The target is the copper chaperone CopZ from Bacillota.

Target sequence: MTKKIYIEGMTCNHCAKAVENALKGLHGVMSASVNLAEKYAVVELHHPIEDEKFVAAVDDAGYKVVKIE

Starting nanobody, numbered sequentially along the chain: EVQLVESGGGLVQPGGSLRLSCAASGFTVYDYTMGWFRQAPGQEREFVALIFRRTRVTDYSDSAKGRFTISRDNAKNTVYLQMNSLKPEDTGVYFCAAQSRGPNLNSPESWQYWGQGTQVTVSS

Co-folded model of the target and the binder:
């Protein structure tokens, strides 16, 4: 199961890595990969995760979720 | 000086309940992501629960979900772990941890501050 999370504020590879690590810290996330050019992260999930958890984790890293699909 | 002091551990029968407390000093718990980890003898420290800084949003391990509740009391600068329906496999030392901002929340290496731990023993 995958989700695409659109994120504002990521401007460099360091920013992308921070977001990847924050998302991977959520229980149930198997992998997270940021596409910096397109400003989104793709997460692979072991089970469904509430969207508010993605929002909180990305905010904790210092960035803002715009939408999740 | 940052300090985290856990309390509330003890011996309990299966099916019982315990409430762990983590009193913090040197920082404000509202501004930190706070978490609980546990460690059984001979095992690696494992994630139990967290509550994200400046929110009420929580996350739990599979073994804790539905049975344990993490909460924060900002007025007392204290974090709690309410543990219900305890099982023998919950036995271990429970550690409170804090981080201000961090990647890899399930990994103990990502947490900056740790308490000394409180023993929880669940046996019949």
């Amino acid at each position: 199961m995958t989700k695409k999370i659109y994120i504002e504020g990521m401007t460099c590879n360091h920013c992308a890595k921070a977001v990847e690590n924050a998302l991977k810290g959520l229980h149930g996330v198997m992998s997270a990969s940021v596409n910096l050019a397109e400003k989104y992260a793709v997460v692979e999930l072991h089970h469904p995760i509430e969207d508010e958890k993605f929002v909180a984790a990305v905010d904790d890293a210092g960035y803002k979720v715009v939408k999740i699909e | 000086e940052v300090q985290l002091v856990e309390s509330g551990g003890g011996l309990v029968q299966p099916g019982g309940s315990l409430r762990l407390s983590c009193a913090a000093s040197g920082f404000t718990v509202y501004d930190y992501t706070m978490g609980w980890f546990r460690q059984a003898p001979g095992q690696e420290r494992e994630f139990v629960a967290l509550i994200f800084r400046r929110t009420r949003v929580t996350d739990y391990s599979d073994s804790a979900k539905g049975r344990f509740t993490i909460s924060r009391d900002n007025a007392k600068n204290t974090v709690y772990l309410q543990m219900n329906s305890l099982k023998p496999e919950d036995t271990g030392v429970y550690f409170c941890a804090a981080q201000s901002r961090g990647p890899n929340l399930n990994s103990p290496e990502s947490w900056q501050y740790w308490g000394q731990g409180t023993q929880v023993t669940v046996s019949s």

All structures and binding outcomes described here are predicted rather than measured.

In a word, the predicted binding of Q99R is better. The starting nanobody cannot be placed reliably on CopZ, whereas the mutant's R99, in CDR3, forms a salt bridge with target D60. Replacing a neutral amide with a long, positive side chain plausibly anchors the loop on this carboxylate. Q99R becomes the reference, the design on which further mutants are built and against which they are compared.

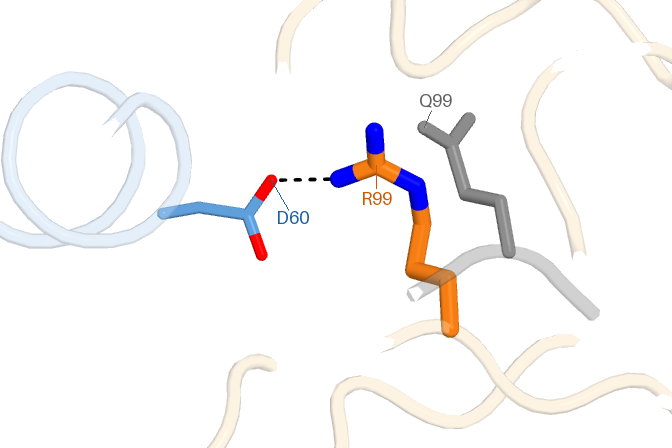
Q99R beside target D60, with the old side chain in gray, the new one in orange and the target in blue. Throughout, dashed lines are the polar contacts of just the one model drawn; some don't hold up in repeat predictions, and the text doesn't count them.

F52L/G102K is flagged for a large drop in predicted affinity. In the reference, F52 of CDR2 rests against target L26, A56, A57 and D60, while G102 of CDR3 makes a backbone-to-backbone hydrogen bond with target D60. The mutant has no dependable binding geometry. Leucine may cover the largely nonpolar patch less well, and lysine may hinder the backbone's close approach, but the two effects cannot be separated.

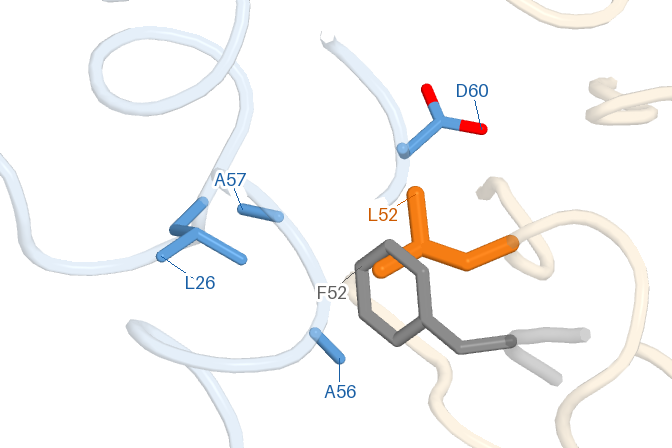
F52L with target L26, A56, A57 and D60.

Following F52Y/D59T, modelled binding is greatly reduced. Binder D59, in CDR2, normally lies against target L26 and H27, hydrogen-bonds to the H27 backbone and forms a salt bridge with target K53. Threonine gives up that charge, while tyrosine brings a hydroxyl to the mostly nonpolar site of binder F52. Either could explain why no convincing complex emerges.

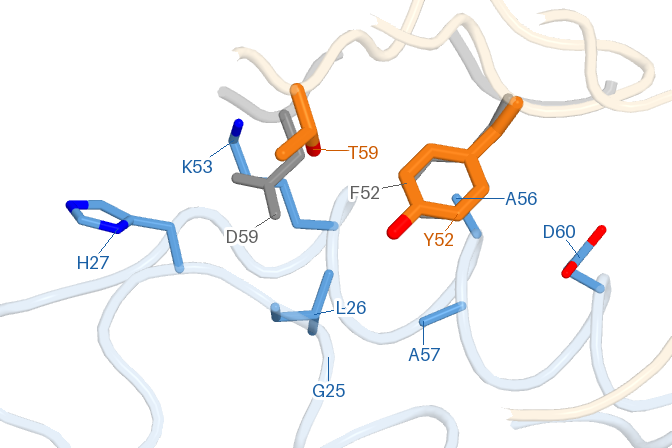
F52Y/D59T with target G25, L26, H27, K53, A56, A57 and D60.

The R99L/N104V mutant, built from the reference, is predicted to be the weaker binder. Its position on the target is uncertain. Of these CDR3 residues, N104 only grazes target N21 and A22 in the reference, whereas R99 pairs with target D60, which leucine cannot do. Loss of the salt bridge is the likelier cause, although the pair does not isolate it.

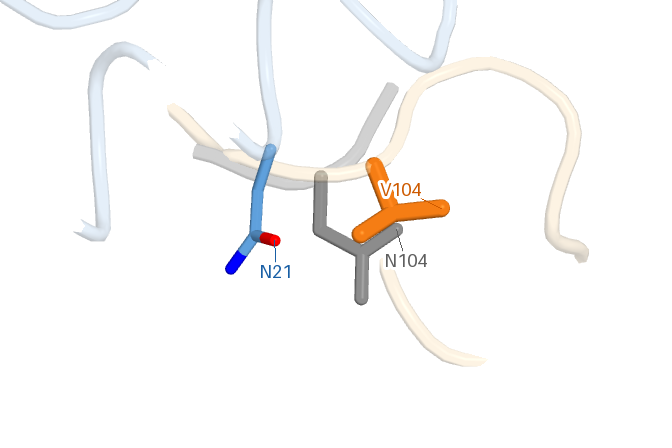
N104V with target N21.

The finding for P103D/S110G is that it is expected to bind better. In CDR3, P103 contacts target A18; aspartate keeps that contact and also reaches target N21, whose amide is a natural hydrogen-bond donor for a carboxylate. That bond forms, and binder L105 settles against target A22, although binder N106 loses its hydrogen bond to the target G25 backbone. Position 110, also in CDR3, has no persistent contact as either residue, but could influence loop shape. Both mutations join Q99R in the reference.

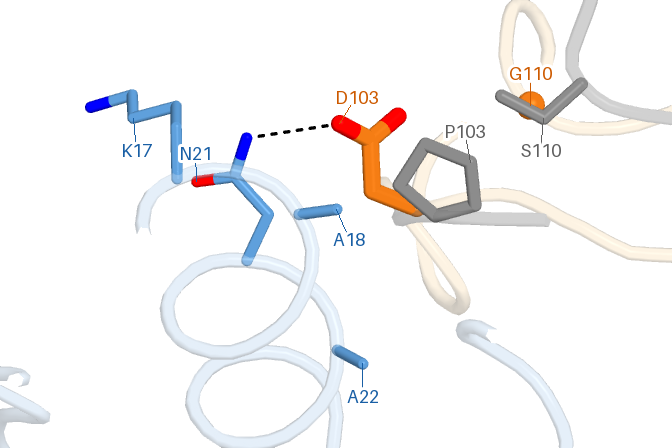
P103D/S110G with target K17, A18, N21 and A22.

When D31E/L105I is introduced into the reference, predicted binding declines. Neither acid at CDR1 position 31 engages the target consistently. In CDR3, the packing of L105 against target A22 gives way to marginal contacts between I105 and target A22, G25 and D60. This looser fit may contribute here, but an indirect effect of D31E is also possible.

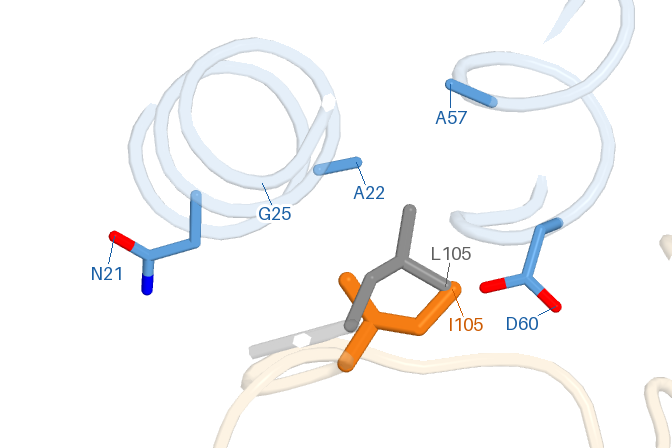
L105I with target N21, A22, G25, A57 and D60.

Put briefly, the computed binding of S100E/L105I is far better. The mutated CDR3 residues themselves lose contact: E100 lacks the faint contact of S100 with target D60, and I105 leaves target A22 and merely brushes D60. The gains are in their neighbours. Binder R101 now forms a salt bridge with target D59 and a hydrogen bond to its backbone, and binder N106 recovers its bond to the target G25 backbone. Because L105I also occurs in the preceding mutant, S100E may be repositioning the loop, alone or together with isoleucine. Both mutations are carried into the reference.

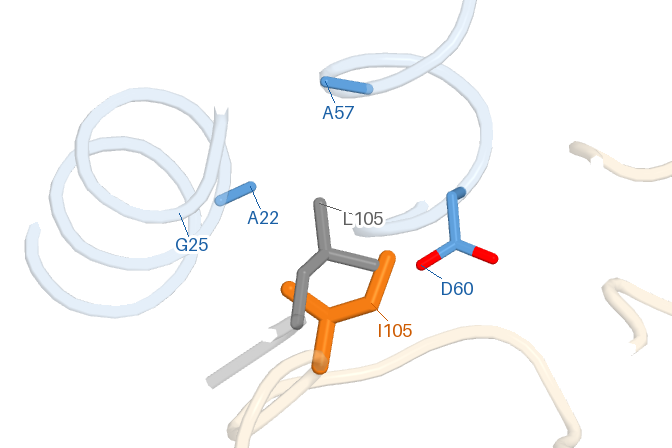
L105I with target A22, G25, A57 and D60.

V57F registers a steep fall in predicted affinity. V57, in CDR2, fits against target E52, K53 and A56. Phenylalanine keeps the first two contacts but trades A56 for E50, and binder N106 loses its hydrogen bond to target G25. The ring appears too large to sit against the helix as valine does, and may shift the whole binder.

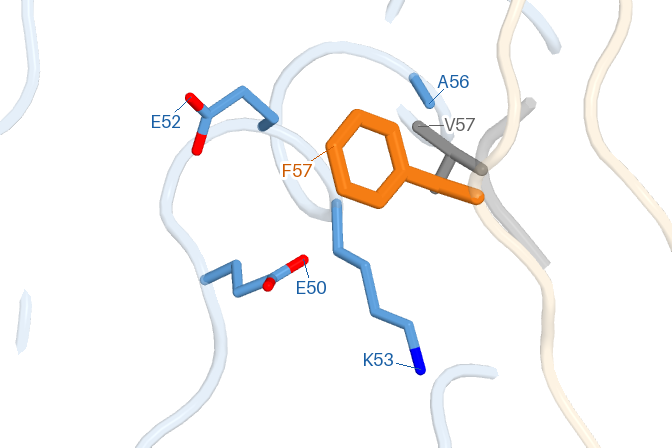
V57F with target E50, E52, K53 and A56.

Following V57I/D103S, expected binding is much reduced. Binder I57 meets the same target residues as valine, but S103 loses the hydrogen bond and packing with target N21 and scarcely reaches A18. Binder K65 is no longer close to the like charge of target K53, which evidently does not compensate. The lost N21 interaction is the most visible explanation, though the extra bulk at position 57 may also matter.

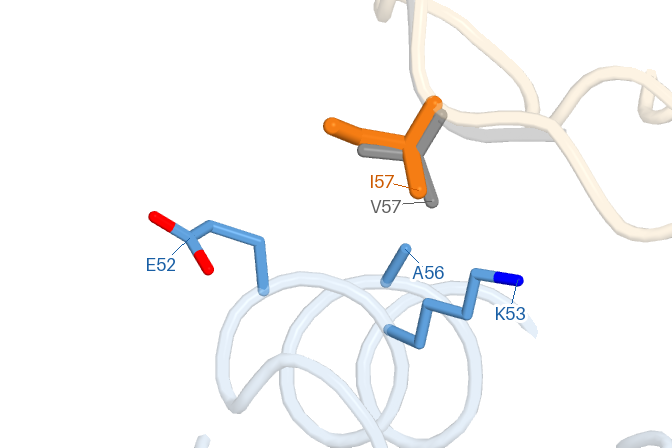
V57I with target E52, K53 and A56.

Built from the reference, R99K/G102E is modelled as a far weaker binder. K99 retains the positive charge but not the salt bridge to target D60. E102 loses the backbone hydrogen bond to the same residue and only skims target D60 and A61. Binder R101 also loses its salt bridge and hydrogen bond with target D59. New contacts from binder D62 to target H27 and from binder I105 to target G25 do not offset these losses. Lysine's shorter reach and an added carboxylate beside an acidic patch could both contribute.

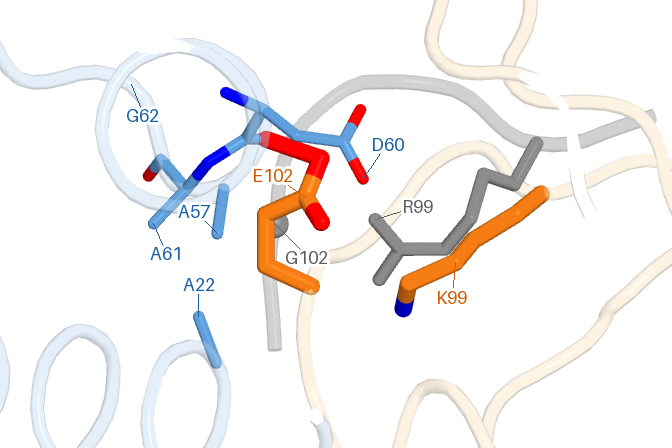
R99K/G102E with target A22, A57, D60, A61 and G62.

For D103A/N106S, the prediction is that it binds the target less well. Both shortened CDR3 side chains lose stable contact, removing the interactions of D103 with target A18 and N21 and of N106 with target G25, hydrogen bonds included. Binder K65 also moves away from target H27 and K53. The longer polar side chains seem necessary to span these gaps, although their separate contributions are unresolved.

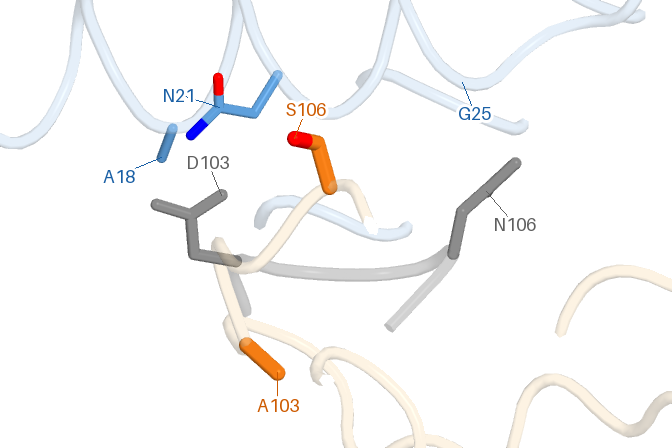
D103A/N106S with target A18, N21 and G25.

When T58N/D59Y is introduced into the reference, computed binding declines sharply. Both original CDR2 residues hold target K53, T58 through a backbone hydrogen bond and D59 through a salt bridge, and the aspartate also engages target L26 and H27. The mutant cannot be placed with confidence. As with F52Y/D59T, the result suggests a need for binder D59, but in both cases a second mutation clouds the attribution.

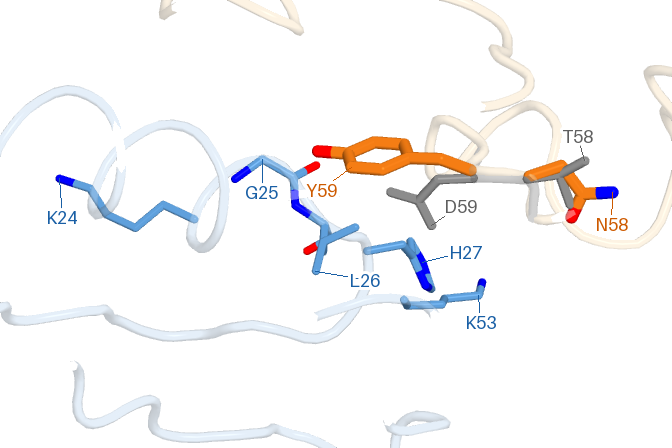
T58N/D59Y laid onto the reference pose, with target K24, G25, L26, H27 and K53.

In short, predicted binding for G102W is far worse. The glycine's backbone hydrogen bond with target D60 disappears, and tryptophan finds no lasting contact in its place. Binder R101 loses its salt bridge with target D59 and its contact with target G62, while binder R53 gains a hydrogen bond to the target D59 backbone. This single mutation suggests that the loop approaches too closely here to accommodate a large ring.

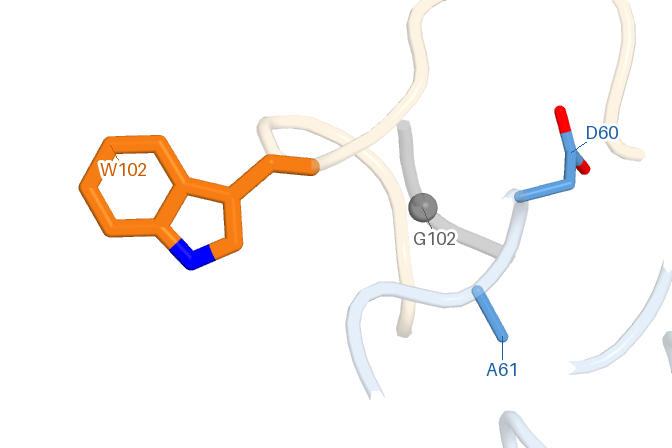
G102W with target D60 and A61.

G102N is flagged for a large decrease in modelled affinity. Asparagine also forfeits the backbone bond, leaving only glancing contact with target D60 and A61, and the salt bridge from binder R101 to target D59 breaks again. Binder D62 and I105 gain contacts with target H27 and G25, respectively, and binder K65 moves clear of target K53, without making up the loss. Since even a modest, neutral side chain is costly, the position probably depends on glycine's small size or backbone freedom.

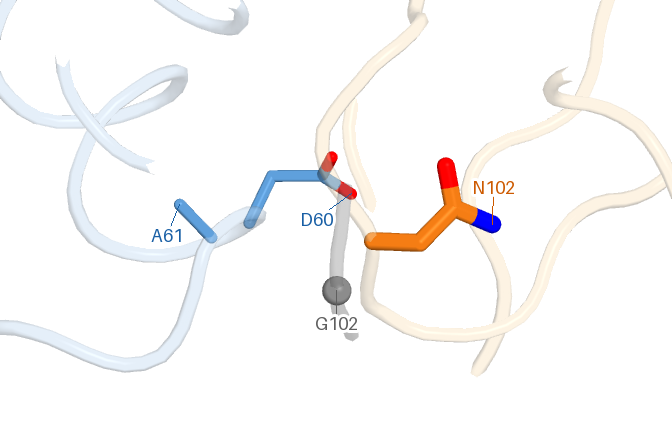
G102N with target D60 and A61.

Following F52V/V57Y, predicted binding is strongly reduced. In the reference these CDR2 residues share target A56, with F52 also covering L26, A57 and D60, and V57 covering E52 and K53. The mutant yields no reliable complex. Valine probably underfills the first site, and tyrosine may crowd the second, consistent with V57F.

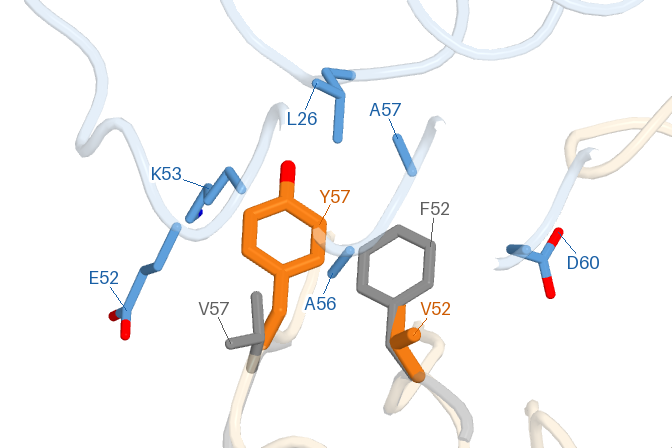
F52V/V57Y laid onto the reference pose, with target L26, E52, K53, A56, A57 and D60.

The Y32A mutant, made from the reference, is expected to be a much weaker binder. Neither residue at this CDR1 position contacts the target steadily. Elsewhere, binder D62 gains packing against target H27 and binder K65 moves away from target K53, so the contacts do not explain the result. The tyrosine may instead support the nanobody's own loops.

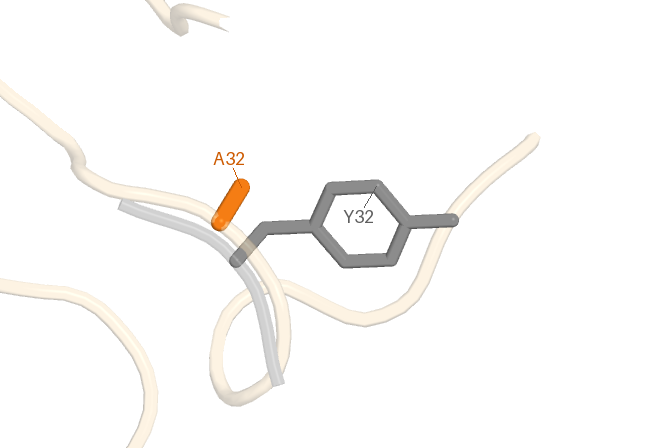
Y32A, with no target residue close enough to be drawn.

The best design overall is Q99R/S100E/P103D/L105I/S110G, with all its mutations in CDR3. It is predicted to bind far better than the starting nanobody, and its interface is modelled with confidence.

Final sequence: EVQLVESGGGLVQPGGSLRLSCAASGFTVYDYTMGWFRQAPGQEREFVALIFRRTRVTDYSDSAKGRFTISRDNAKNTVYLQMNSLKPEDTGVYFCAARERGDNINSPEGWQYWGQGTQVTVSS

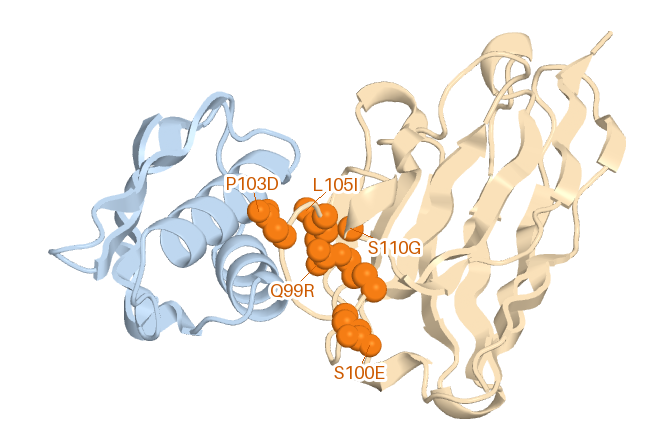
The final complex, with the target in pale blue, the binder in pale orange and side chains that differ from the start as orange spheres.

The predictions favor a binder that surrounds target D59 and D60 with arginines and hydrogen bonds. Binder R53 and R101 pair with target D59, while target D60 receives a salt bridge from binder R99 and hydrogen bonds from binder T33 and the G102 backbone. In CDR2, they favor phenylalanine at 52 over the nonpolar patch, a compact valine at 57, and T58 with an aspartate at 59 facing target K53. Framework D62 and K65 add contacts with target H27. The polar CDR3 residues D103 and N106 reach target N21 and the G25 backbone, and the E100/I105 combination appears to help indirectly.

The clearest changes to avoid in the binder are a side chain at 102, an aromatic ring at 57 and truncation of Y32, despite its lack of steady target contact. Replacing binder F52, D59, R99, D103 or N106 is also disfavored, though that evidence comes from paired mutations.